A lone arginine stands out in the site considered here on bacterial arsenate reductase. It is the only positively charged residue in a patch made mostly of acidic side chains, alanines and leucines.

Target sequence: MITIWHNPRCSKSRQTLALIEGKGDITVRRYLDDAPSLEDIEKVQSLLGVKAVDMMRPKEARFRELGLSKTADEATLLAAMAANPILIERPIVISSSAAAIGRPPEAVLDIL

Starting sequence of the 74-residue minibinder: GANPEEDLQLVFDKEGKLSIKDPAVPFKHRLEVLKMAAKLRRELRKGPGSPLSPEAQEAFRRRMYAFYRKLQAQ

A model of the two together, with the target as the first chain:
């Protein structure tokens, strides 16, 4: 089972989906409409092996609007993503044992 | 409003996973709500990534809404 956190309006997200189609059962999660839980985000962070800020989009206006800092504690940044999915970097491809951010899109092929 | 559950919705699924819906929380309070939610969840969970038990969910809701009422009173 492979899941992609997908934004169809994002070119990198579309390119990544195209690369992984046909490589198994793909579940497309439109995470902006079907927000991941805080626990889902923590699991994906663990699979990615990154700090919370490195799976976020700090350039989004919402990041500044909330008064977030890139140095805020991990739990606060994770909660912010759960409440504000626009802050989550996209796309993210997730298997049972690994995850990768599709920037560049080809990077996700390493975990398939 | 006077009912914090209308402004701040703390949704637990059947597995105890937390979703936070705060569209009516004023922007000036949203960061403080997020910080407290993060703090309380860590205090009440069994370990990293663990969903909250039903008893912990009740405590989480009670403390979050008490905190939010204090923010509204400022």
């Amino acid at each position: 089972m492979i899941t992609i956190w997908h934004n169809p309006r994002c070119s990198k997200s579309r390119q990544t989906l195209a690369l992984i189609e046909g490589k198994g059962d793909i579940t497309v999660r439109r995470y902006l409409d079907d927000a991941p839980s805080l626990e889902d985000i923590e699991k994906v962070q663990s699979l990615l092996g990154v700090k919370a800020v490195d799976m976020m989009r700090p350039k989004e206006a919402r990041f500044r609007e909330l008064g977030l800092s890139k140095t805020a504690d991990e739990a606060t940044l994770l909660a912010a993503m759960a409440a504000n999915p626009i802050l989550i970097e996209r796309p993210i491809v997730i298997s049972s044992s690994a995850a990768a951010i599709g920037r560049p899109p080809e990077a996700v092929l390493d975990i398939l | 409003g006077a009912n914090p559950e209308e402004d701040l919705q703390l949704v637990f699924d059947k597995e105890g996973k937390l979703s936070i819906k705060d569209p009516a929380v004023p922007f000036k309070h949203r960061l403080e709500v997020l910080k407290m939610a993060a703090k309380l969840r860590r205090e009440l969970r069994k370990g990293p990534g663990s969903p909250l038990s039903p008893e912990a969910q009740e405590a989480f809701r009670r403390r979050m809404y008490a905190f939010y009422r204090k923010l509204q009173a400022q």

All structures and binding outcomes here are computed, so experiments could tell a different story.

In the starting model, the binder's second strand runs along target S37 to D40, with binder L18 hydrogen bonding through its backbone to target L38 and E39. The first helix lays L34 against target L66, A79 and A80, while binder R41, R42 and R45 pair with target acids. Each round mutates the reference, the best design so far, and is compared with it.

## Round 1: N3S, R30E, P54K, A66E

Together, N3S, R30E, P54K and A66E are predicted to stabilize the complex, and all are carried into the new reference. On the first helix, R30 holds a positive charge near target R62; E30 forms a salt bridge with that arginine and still rests against target L66. Binder L34 also gains contact with target A83. The other mutated positions make no lasting target contact, so replacing repulsion with attraction is the likeliest explanation, although this round does not isolate it.

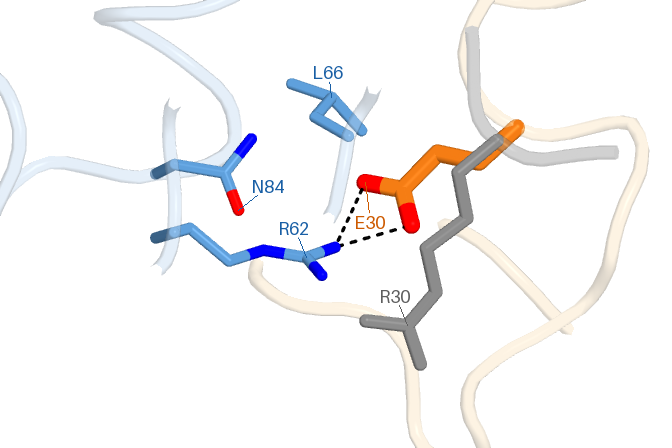
R30E beside target R62, L66 and N84, with the old side chain in gray, the new one in orange and target residues in blue. In every panel, a dashed line is a polar contact in that particular model; only those that persist from model to model count as bonds in the text.

## Round 2: D13N

D13N ranks far worse than the reference. D13, on the binder's first strand, has no persistent target partner, yet its neutral amide counterpart leaves the binder without a reliable placement. The interface contacts do not explain this.

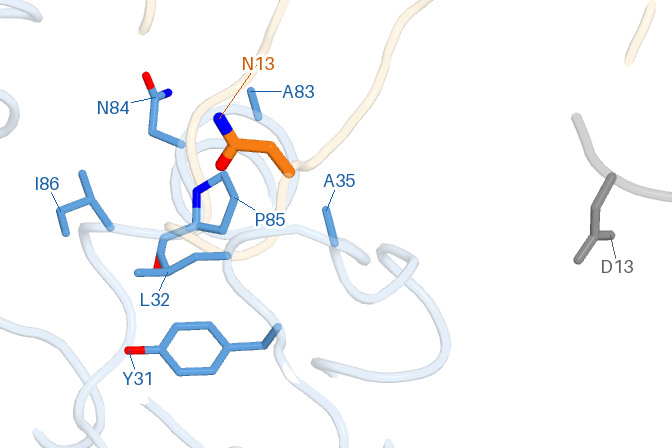
D13N superposed on the reference pose, near target Y31, L32, N84 and P85.

## Round 3: L31N, L34A, K35R, P51N

With L31N, L34A, K35R and P51N, predicted binding is much weaker. In the reference helix, L31 touches target G67, L34 covers target L66, A79, A80 and A83, and K35 lies against target T76; loop residue P51 only grazes target E39. The variant has no dependable pose. Losing the leucines' nonpolar surface is a plausible cost, but the mutations cannot be separated here.

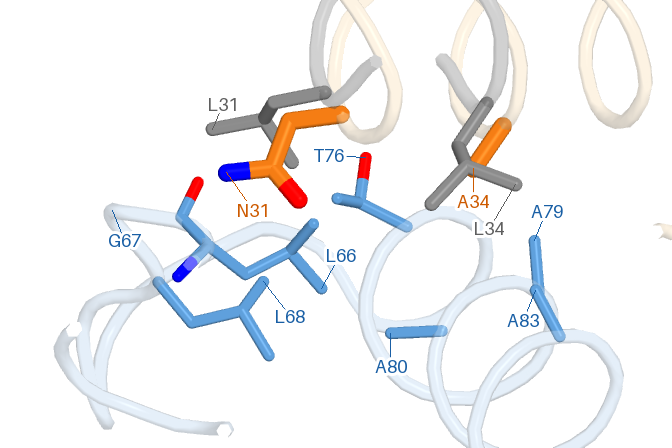
L34A and L31N overlaid on the reference pose, with target L66, G67, A79, A80 and A83.

## Round 4: A59I

A59I is predicted to destabilize the complex greatly. Neither residue at this second-helix position steadily touches the target, but binder L31 loses target G67 and binder L34 loses target A83. The bulkier, β-branched isoleucine may act indirectly, by disturbing the binder's own packing.

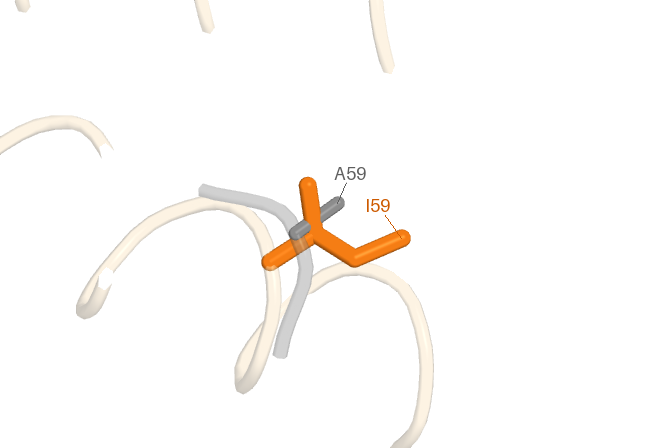
A59I, with no target residue near enough to be drawn.

## Round 5: K17G

The K17G variant is predicted to bind far more weakly. From the second strand, K17 lies along target S37 and E39 and forms a salt bridge with D40. Glycine can supply neither packing nor charge and may loosen the strand, which could explain why the modelled placement becomes uncertain.

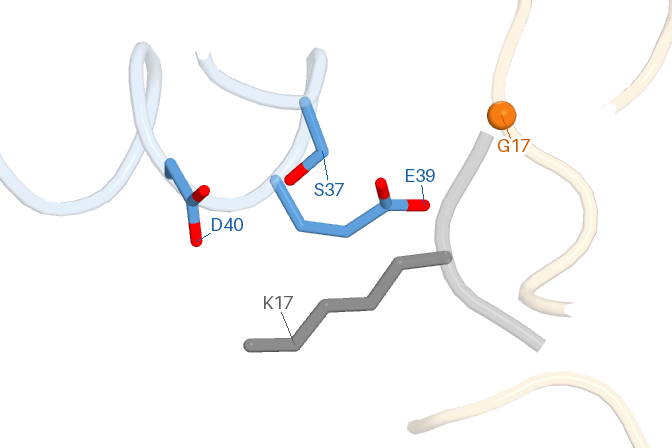
K17G superposed on the reference pose, beside target S37, E39 and D40.

## Round 6: K17F, L31F, L34A, R45H

Combining K17F, L31F, L34A and R45H gives a design that ranks far worse. The mutations remove the side chains that pair with target D40 and E42, enlarge the one beside target G67 and shorten the one covering target L66 and the nearby alanines. No trustworthy pose emerges, and both lost charge pairing and altered shape may contribute.

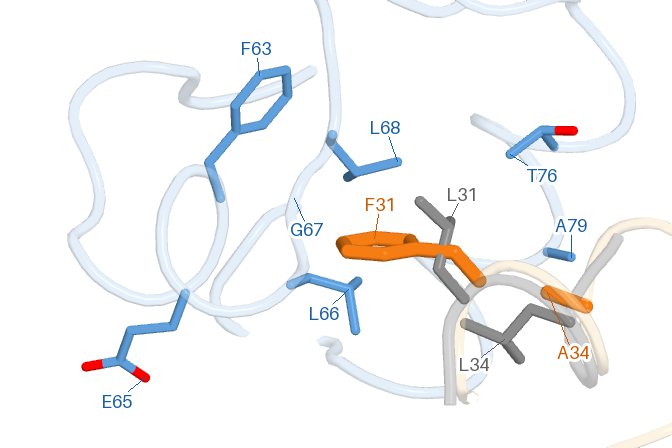
L34A and L31F laid over the reference pose, near target L66, G67, L68 and A79.

## Round 7: G49R

G49R makes predicted binding much weaker. The binder's loop glycine only brushes target E39 and E42, and although arginine would complement those acids, the variant cannot be placed with confidence. The loop may depend on glycine's small size or backbone freedom.

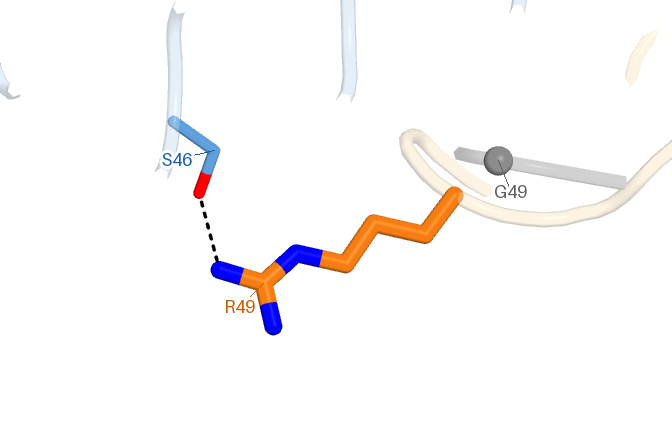
G49R near target S46.

## Round 8: K35R

On its own, K35R is predicted to destabilize the complex severely. Binder K35 rests on target T76, whereas the arginine variant has no well-defined pose. Since the charge is conserved, the broader guanidinium group may fit poorly here. This also means that the result of round 3 need not arise from its leucine mutations.

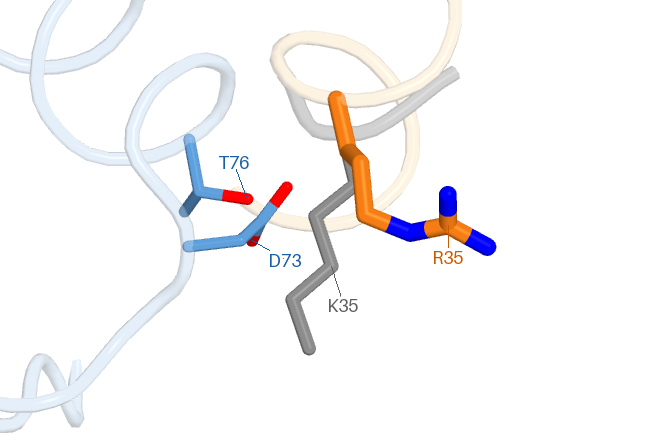
K35R beside target D73 and T76.

## Round 9: R45L

R45L ranks far below the reference. R45, in the loop after the binder's first helix, forms a salt bridge with target E42; with leucine, the binder's position is unresolved. A nonpolar side chain presumably leaves that carboxylate less well compensated.

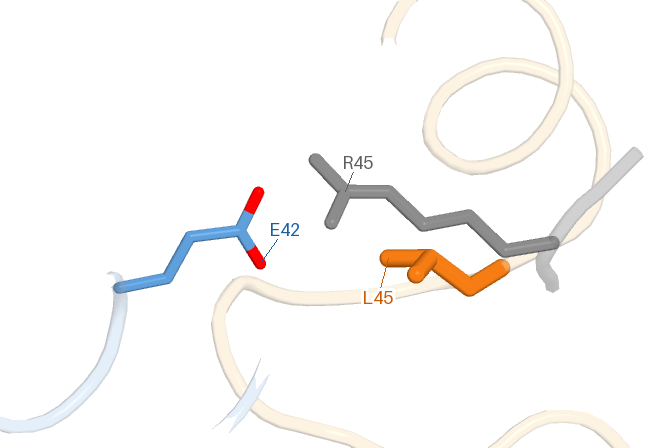
R45L and target E42.

## Round 10: K17N, L18G, I20W, L34I

The design carrying K17N, L18G, I20W and L34I is predicted to bind much more weakly. N17 still touches target E39 but gives up S37 and the salt bridge to D40. G18 keeps the backbone hydrogen bonds while losing side-chain packing against target L38. W20 meets target A82 and A83 as isoleucine does, and I34 retains the target alanines but not L66.

New contacts from binder P26 to target R62 and from binder L31 to target L68 apparently fail to compensate. No single mutation can be assigned the loss.

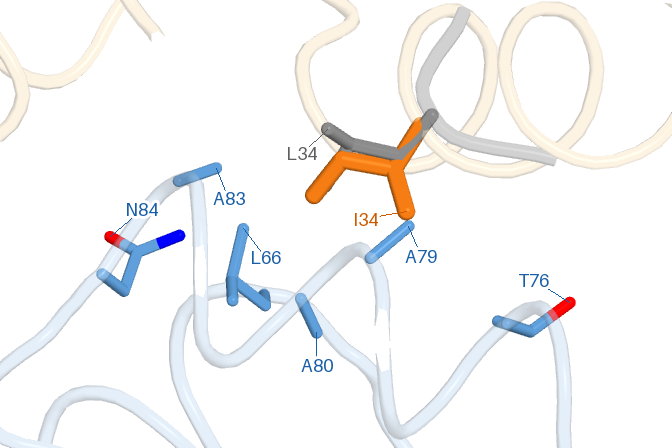
L34I among target L66, A79, A80 and A83.

## Round 11: K17E

Predicted binding is far weaker with K17E. The lysine that pairs with target D40 gives way to an acid, and no reliable pose remains. Repulsion from target E39 and D40 is plausible, though the glycine result suggests that losing lysine is already costly.

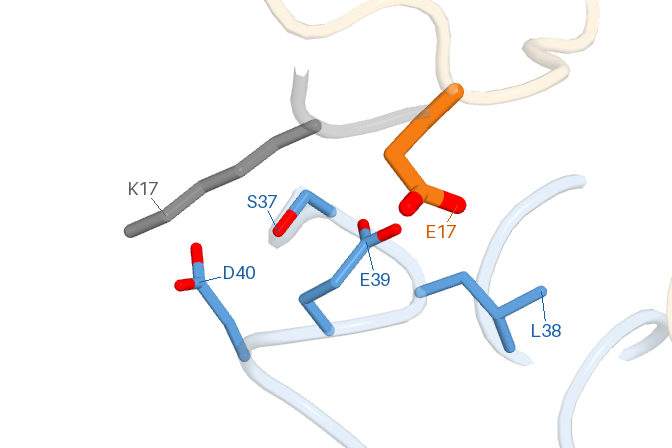
K17E overlaid on the reference pose, with target S37, L38, E39 and D40.

## Round 12: K21I, K35H, R45N, G49Y

K21I, K35H, R45N and G49Y are jointly predicted to destabilize the complex by a wide margin. Binder position 21 has no steady target contact before or after. H35 hydrogen bonds to target T76, where lysine simply packs, and Y49 spreads over target E42, K43 and S46. However, N45 lacks the salt bridge to target E42, and binder L34 loses target A83. The added contacts seem not to repay what is removed.

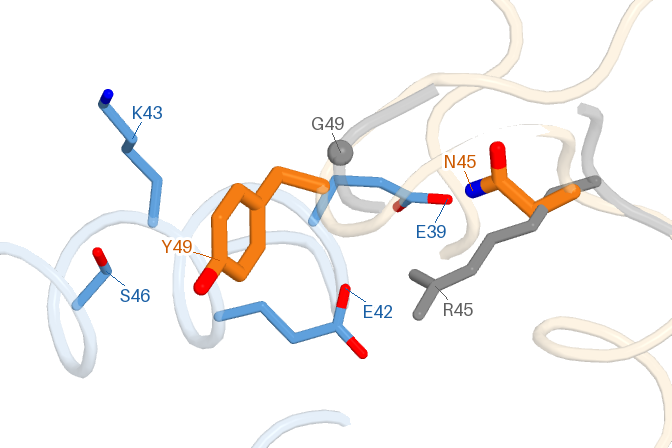
G49Y and R45N near target E39, E42, K43 and S46.

## Round 13: A38F

A38F ranks much worse. On the first helix, A38 sits against target A75, whereas phenylalanine reaches target L38, E42, L78, A79 and A82, and the pose shifts. Binder E30 leaves target R62 and L66 for A83, binder L31 moves from target G67 to A79, and binder K35 picks up target A75. The ring appears to find room only by pushing the helix away from its original partners.

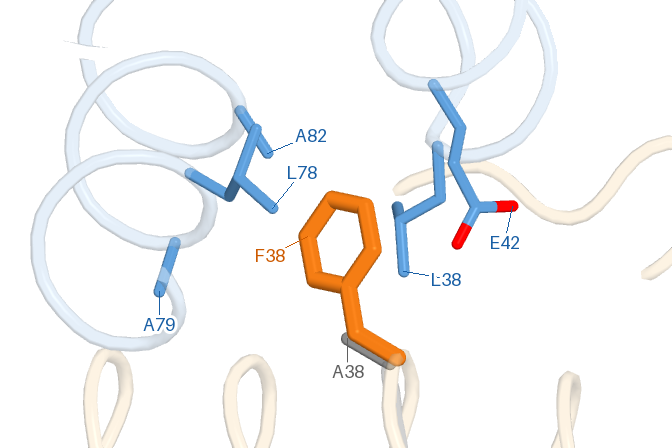
A38F with target L38, E42, L78, A79 and A82, the old binder superposed on the new pose.

## Round 14: K35E

With K35E, the binder is predicted to bind far more weakly. The lysine lying on target T76 is replaced, and the placement becomes unreliable. As both arginine and glutamate fare badly, the position seems to favor lysine's particular combination of shape and charge.

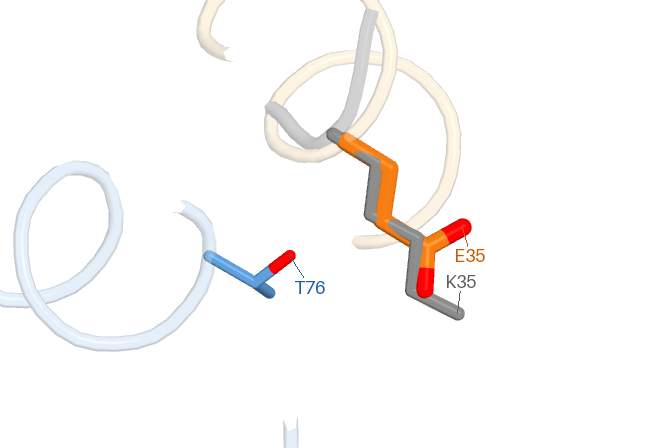
K35E beside target T76.

## Round 15: R45F

R45F is predicted to destabilize the complex substantially. Phenylalanine loses the salt bridge to target E42 and finds no lasting contact of its own, although binder G49 gains a backbone hydrogen bond to that glutamate. Taken with R45L, this suggests that hydrophobic bulk cannot replace the charge pair.

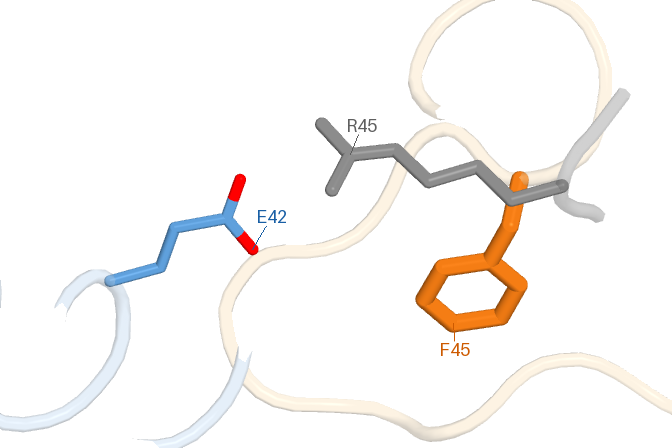
R45F and target E42.

## Round 16: I20M

For I20M, predicted binding is much weaker. On the second strand, I20 contacts target A82 and A83, while methionine keeps only A83. The contact change is modest for so large an effect; isoleucine's rigidity and preference for strands may also matter.

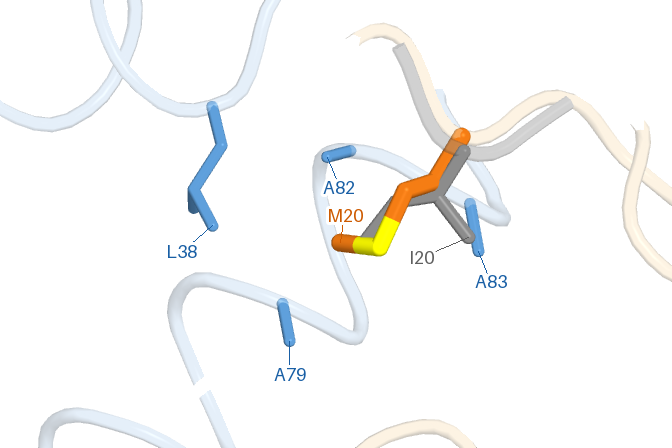
I20M near target L38, A79, A82 and A83.

## Round 17: E30K

E30K ranks far worse than the reference. Glutamate pairs with target R62 and leans on L66, whereas lysine restores a positive charge there and leaves the pose in doubt. This single mutation supports the electrostatic reading of round 1.

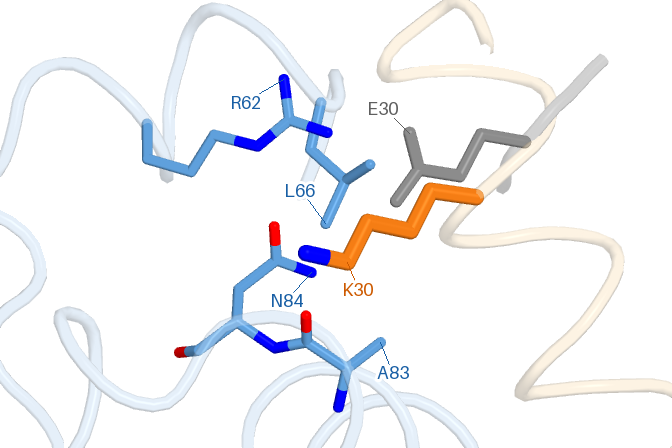
E30K laid over the reference pose, with target R62, L66, A83 and N84.

## Round 18: S19T

The S19T variant is predicted to bind more tightly and becomes the reference. Serine on the second strand scarcely reaches target S37, while threonine packs against it. The extra methyl group adds surface without sacrificing the hydroxyl, and β-branching may steady the strand next to the backbone hydrogen bonds of binder L18.

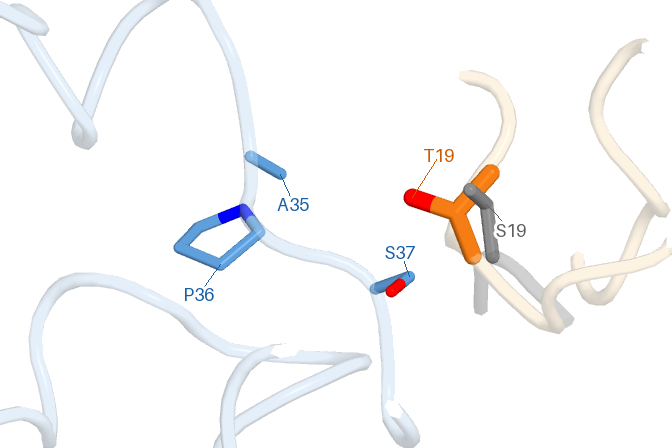
S19T beside target A35, P36 and S37.

## Round 19: D22L

D22L is predicted to stabilize the complex and is retained. The loop aspartate has no steady target partner, but leucine settles against target A83, plausibly extending the nonpolar patch beside binder I20. Relative to the reference, binder L31 gains contact with target L68, and binder L34 with target L66. Meanwhile, binder L18, T19 and P23 lose their packing on target L38, S37 and P85, respectively, so the benefit may reflect a wider adjustment.

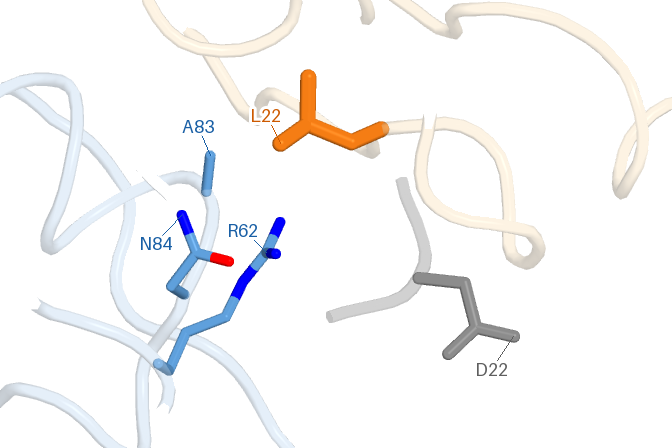
D22L near target R62, A83 and N84, with the old binder overlaid on the new pose.

## The final design and the preferences of the site

The best design carries N3S, S19T, D22L, R30E, P54K and A66E. It ranks far better than the start, and its interface is predicted with confidence.

Final sequence: GASPEEDLQLVFDKEGKLTIKLPAVPFKHELEVLKMAAKLRRELRKGPGSPLSKEAQEAFRRRMYEFYRKLQAQ

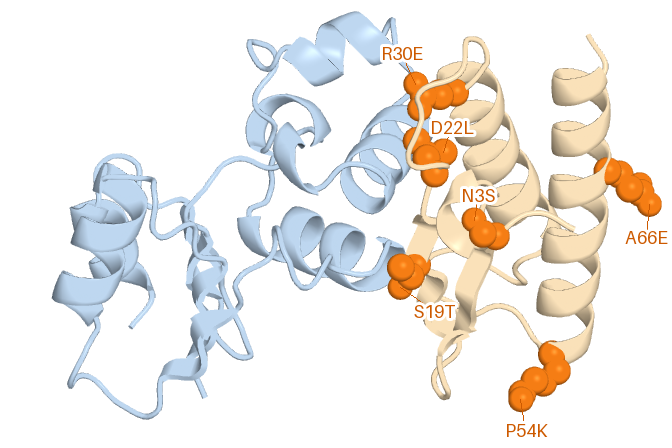
The final complex, with the target in pale blue, the binder in pale orange and side chains that differ from the start as orange spheres.

The predictions favor a binder that matches the site's charges locally: glutamate at position 30 opposite target R62, lysine at 17 opposite target D40, and arginine at 45 opposite target E42. Binder R41 pairs with target E39 and E42, and binder R42 with target D73, though neither is tested by mutation.

Against the target's alanines and leucines, the favored side chains are aliphatic: isoleucine at binder position 20, leucine at 22 and a small alanine at 38. Binder L31 and L34 complete this surface, although they are mutated only in combinations. Lysine is preferred at 35, against target T76, and threonine at 19, beside the backbone anchor at 18.

The predictions disfavor like charges facing each other, hydrophobic replacements for R45, and bulk that displaces the first helix. They also favor keeping binder D13, G49 and A59, where the single mutations tried are very costly despite little or no direct contact with the target.